The target is a molybdopterin-guanine dinucleotide biosynthesis protein B (MobB) domain-containing protein from unclassified Thermoplasmatales: MHTTLEMSEKVFGIYGKSDTGKTTLIIDIVKNLTKEGFNIASIKITNKKIGIDTKGKDTWKHAEAGSKLIVFSSPIETNFIFKKSKDLSEIIKIINQINKYDLILVEGANDKHIPKIRIGNIEERENTIFTYSGNLKEVIEFLKTKFLGGKNDNKS

The starting design is an 84-residue minibinder: DELERLGLTEEERAGVRRRYRRILASGLVDKGEFRRKRERKVELLEKEARGEITPAEDKELVALRRRFNRLEFRAFLERRRAQQ

The binder's third helix supplies most of the interface, running from target K112 across the target's E124–F130 loop to the target helix bearing E138, F142 and K146. Its first helix reaches target E9 and K146, and its second meets target T4. All structures, gains, losses and ties described here are computed estimates, not measurements.

Each variant is built on and compared with the parent, the best design so far. Residues belong to the binder unless marked as the target's.

What is the predicted effect of E12Q/E48D on binding?

Result: Positive, and this variant becomes the parent. In helix 2, the shorter D48 keeps the hydrogen bond to target T4 but gives up the packing. In helix 1, position 12 goes from no steady contact to grazing target M1. These small changes do not readily explain the gain.

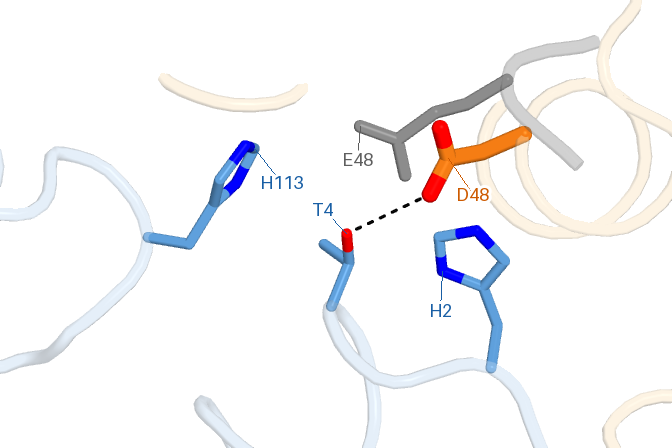
E48D near target H2, T4 and H113, with the old side chain gray, the new one orange and target residues blue. Throughout, dashed lines are the polar contacts of just the one model drawn; the text counts only contacts that most of the models share.

How does L6K/R19K affect predicted affinity?

Result: It decreases sharply, so the parent stays. Loop position 6 loses its faint contact with target M1 and L5. In helix 1, R19 forms a salt bridge with target E9 and a hydrogen bond to the backbone of target K146. Lysine makes neither yet remains near that residue's positive charge, suggesting that arginine's reach and branched tip matter.

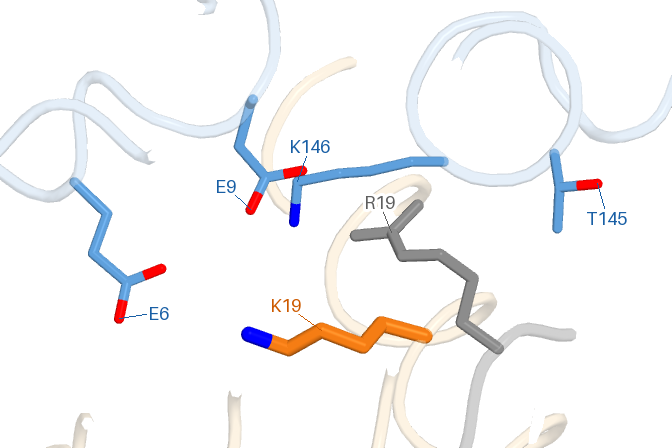
R19K beside target E9, T145 and K146.

Consider L6R/R70E. Does it raise, lower or preserve modelled binding?

Result: Lowers it greatly. In helix 3, R70 pairs with target E124 and donates a hydrogen bond to the backbone of target T128. Negatively charged glutamate does neither. R6 finds no steady partner, and the binder shifts on the target.

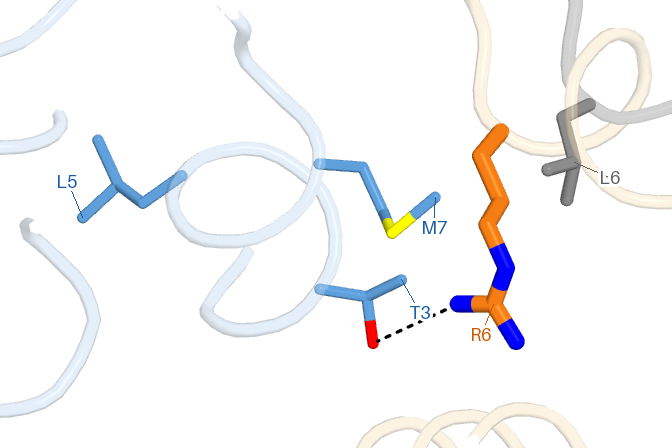
L6R near target T3, L5 and M7.

In predicted binding, is F73V/L77K an improvement or a regression?

Result: A regression. In helix 3, the F73 ring lies against target I129, F130 and F142, whereas valine reaches only the first, probably leaving this hydrophobic patch underfilled. K77 keeps little of leucine's contact with target E138, and the binder shifts.

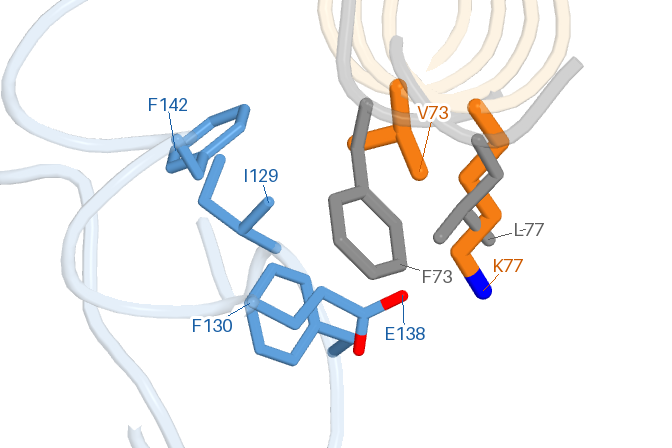
F73V/L77K with target I129, F130, E138 and F142.

Is G7P/D48H expected to bind better than the parent, worse or the same?

Result: Better, and both edits carry forward. Where glycine has no steady contact, proline rests against target H2 and L5, and it may also stiffen the loop. H48 trades the hydrogen bond to target T4 for packing. Either edit could be responsible.

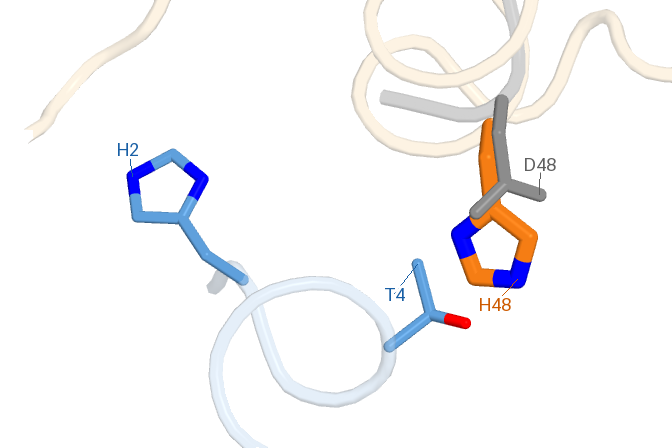
D48H beside target H2 and T4.

Predicted gain, loss or no change from H48L/R70K?

Result: Loss. Leucine leans on target T4 as histidine does. K70 keeps the positive charge but only skims target E124, T128 and I129, losing arginine's salt bridge and backbone hydrogen bond. Charge alone seems insufficient here.

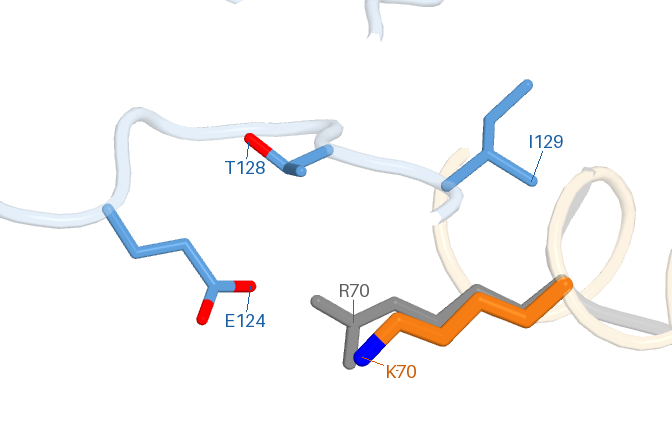
R70K with target E124, T128 and I129.

What is the computed effect of P7E/H48L on binding?

Result: Negative. Glutamate only brushes target H2 and L5, where proline sits snugly, while L48 maintains contact with target T4. The looser loop contact may contribute, but H48L appears in both this loss and the previous one.

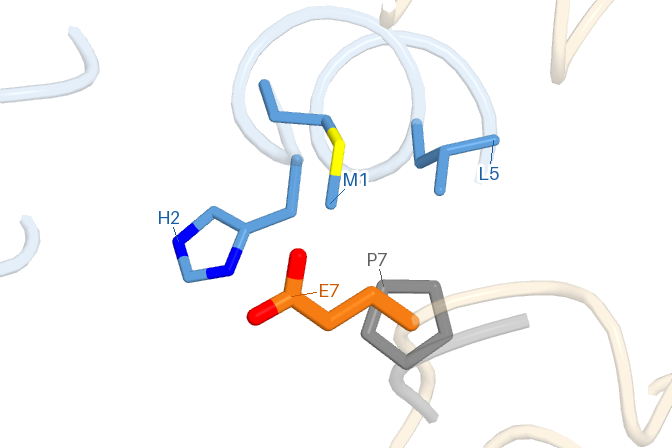
P7E near target M1, H2 and L5.

What does L61M/R70H do to predicted affinity?

Result: Affinity decreases steeply. Histidine retains the hydrogen bond to the backbone of target T128 and touches target I129, but the salt bridge to target E124 disappears. Earlier in helix 3, M61 loosens leucine's contact with target H113. Both losses may count.

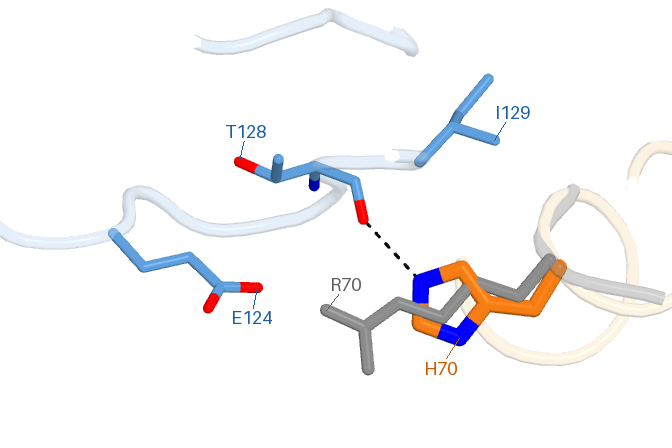
R70H beside target E124, T128 and I129.

Consider P7G/R66E. Does it raise, lower or preserve predicted binding?

Result: Roughly preserves it, and the parent stays. Glycine gives up proline's packing. In helix 3, E66 loses arginine's salt bridge to target E126 but gains a hydrogen bond to the backbone of target N127. Neither P7 nor R66 looks indispensable, though new contacts from R65 and F76 may compensate.

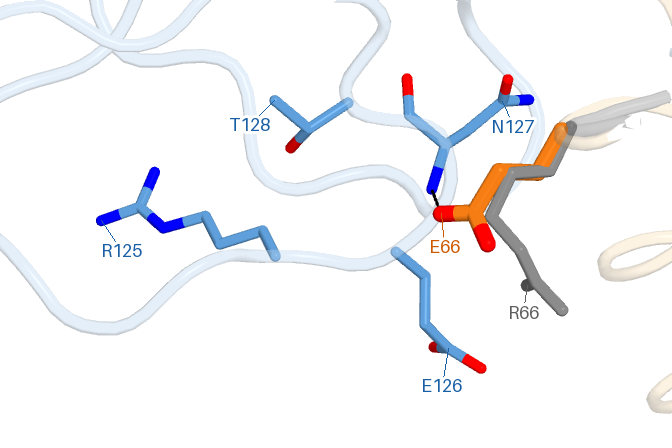
R66E with target R125, E126, N127 and T128.

Is R19M/N69D a modelled improvement or a regression?

Result: A large regression. The binder cannot be placed reliably, so its new contacts are unknown. Methionine cannot reproduce R19's salt bridge to target E9. In helix 3, N69 hydrogen-bonds to target N127 and K146, an arrangement that aspartate, lacking the amide donor, may upset.

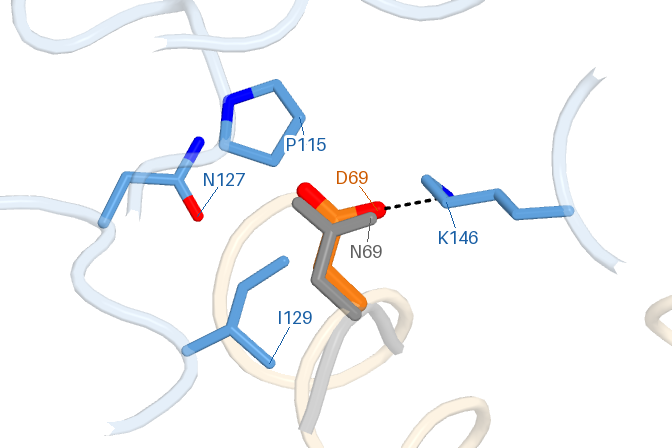
N69D among target P115, N127, I129 and K146.

Is L61T/E72R predicted to bind better, worse or the same?

Result: Far worse, again without a trustworthy binding geometry. In the parent, L61 rests on target H113, and E72 in helix 3 pairs with target K146. Arginine plausibly turns that attraction into repulsion.

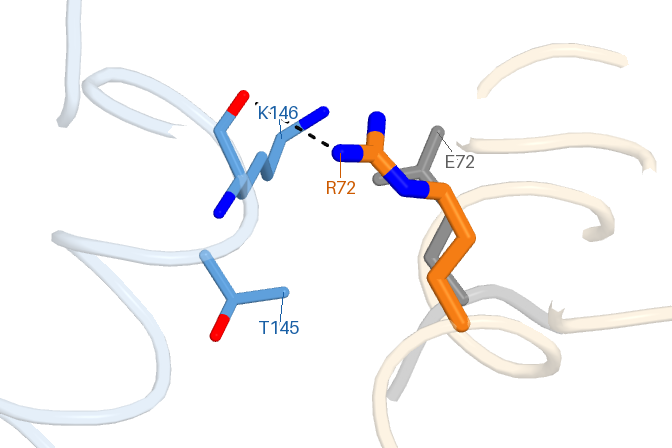
E72R near target T145 and K146.

Computed gain, loss or no change from E72K/F73Y?

Result: A heavy loss. Tyrosine keeps phenylalanine's hydrophobic contacts and adds a hydrogen bond to target E138. K72 is the likelier cause, since it replaces the salt bridge to target K146 with neighbouring positive charges, although the edits are not tested separately.

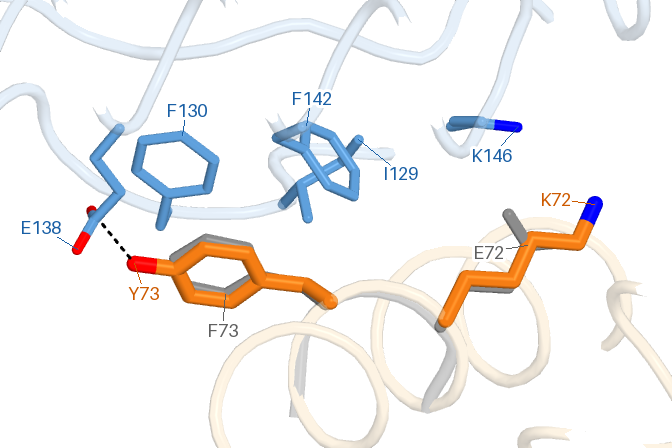
E72K/F73Y with target I129, F130, E138, F142 and K146.

What is the predicted effect of H48D/R65Q on binding?

Result: Positive, making this the new parent. D48 restores the hydrogen bond to target T4. In helix 3, the smaller, neutral Q65 drops arginine's contacts with target T4 but keeps the hydrogen bond to target H113. L6 also settles against target L5. The two polar side chains may share this corner more comfortably, but neither can take sole credit.

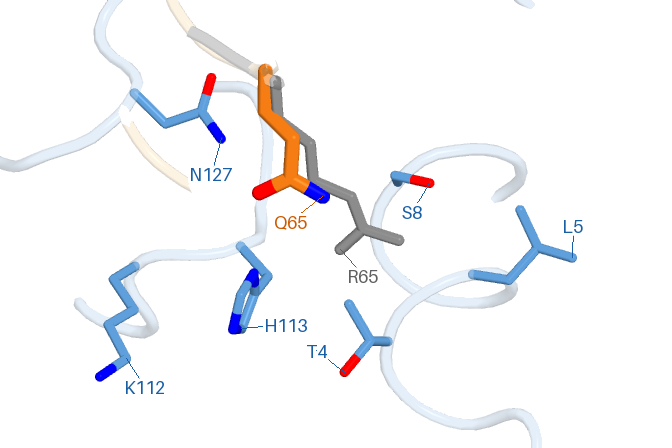
R65Q near target T4, L5, K112 and H113.

How does L6M/R22Y affect modelled affinity?

Result: It decreases. Methionine loses leucine's hydrophobic contact with target L5, a possible cause. In helix 1, R22 lightly touches target T145 and G150, and tyrosine grazes only the former.

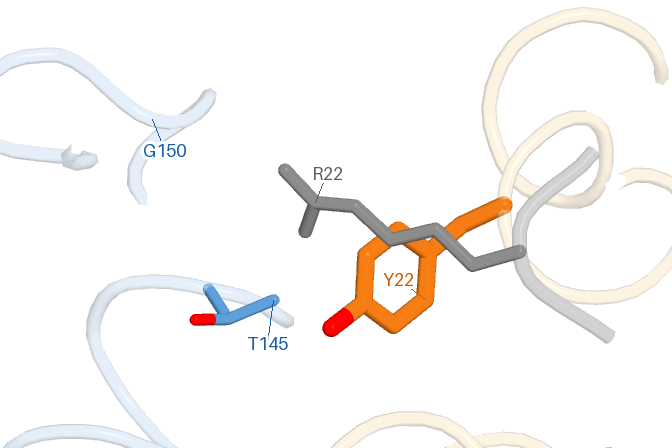
R22Y beside target T145 and G150.

Consider N69K/R70S. Does it raise, lower or preserve expected binding?

Result: Lowers it greatly. K69 exchanges asparagine's hydrogen bonds for new ones to target S8 and a salt bridge to target E9, but brings positive charge close to target K146. The short S70 loses arginine's bonds to target E124 and T128, and R66 parts from target E126. The new contacts apparently cannot repay these costs.

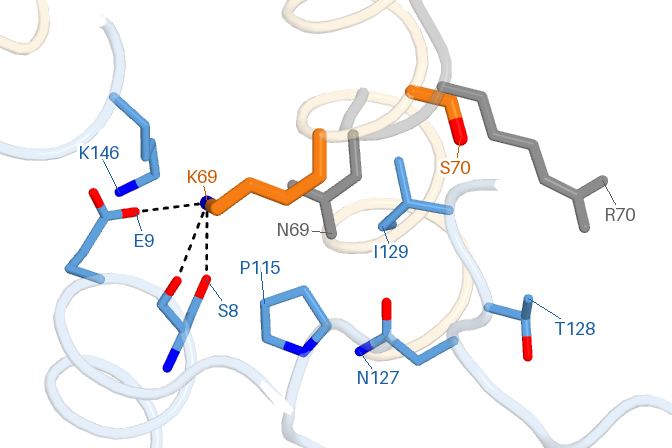
N69K/R70S among target S8, E9, N127, T128, I129 and K146.

In predicted binding, is R79E/R80K an improvement or a regression?

Result: Neither; it is about on par, and the parent is kept. Near the end of helix 3, position 79 has no steady target contact before or after. K80 turns a glancing contact into a salt bridge with target E141, perhaps too peripheral to add much.

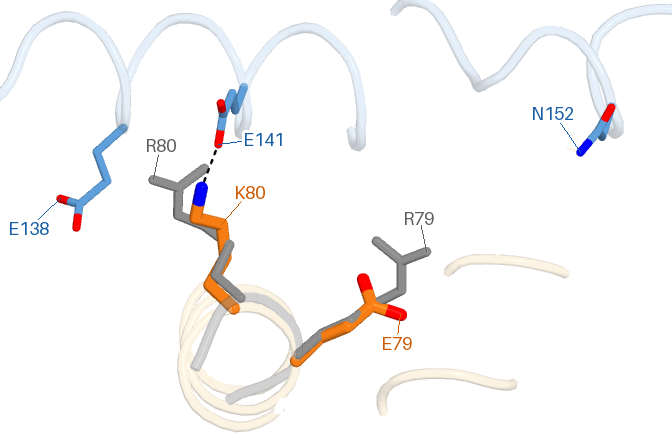
R79E/R80K near target E138, E141 and N152.

Is R19W/R66H expected to bind better, worse or the same?

Result: Much worse. Tryptophan lies against target T145 and K146 and keeps the backbone hydrogen bond, but loses the salt bridge to target E9. H66 swaps the bridge to target E126 for hydrogen bonds with target N127 and T128. Since the R66E variant tolerates losing that bridge, position 19 is the stronger suspect.

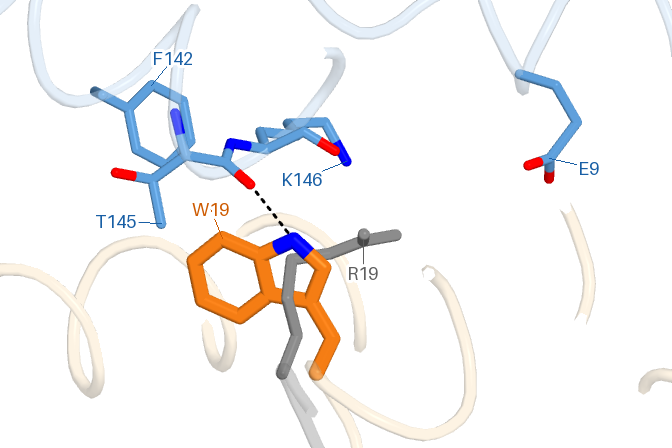
R19W with target E9, F142, T145 and K146.

The best design overall carries G7P/E12Q/E48D/R65Q and is predicted to bind far better than the start, with a confidently modelled interface: DELERLPLTEEQRAGVRRRYRRILASGLVDKGEFRRKRERKVELLEKDARGEITPAEDKELVALQRRFNRLEFRAFLERRRAQQ

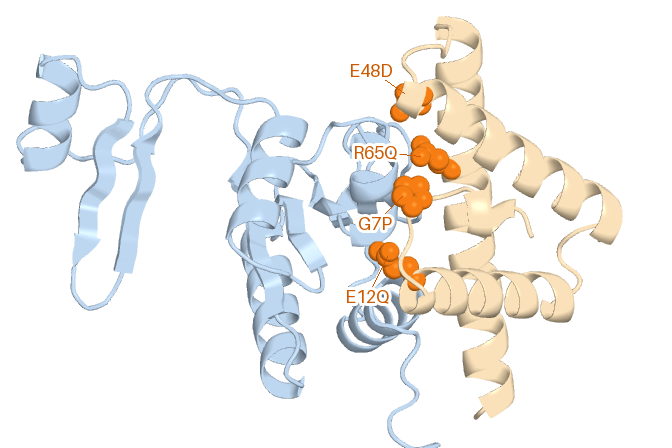
The final complex, with the target pale blue, the binder pale orange and side chains that differ from the start as orange spheres.

The predictions favor preserving the central interface, with the caution that every edit is tested alongside another. They favor arginine at 19 for target E9 and the backbone of target K146, and arginine at 70 for target E124 and the backbone of target T128. Beside target K146, they favor a neutral amide at 69 and an acid at 72. Position 73 appears to need an aromatic ring covering target I129, F130 and F142.

The predicted gains come around the target's N-terminus and target H113, where the favored combination has L6 and P7 for packing and D48 and Q65 for hydrogen bonds. Positions 66, 79 and 80 seem to tolerate some change. The predictions argue against replacing R19 or R70, even with lysine, putting positive charge at 69 or 72, shrinking F73, or placing leucine at 48.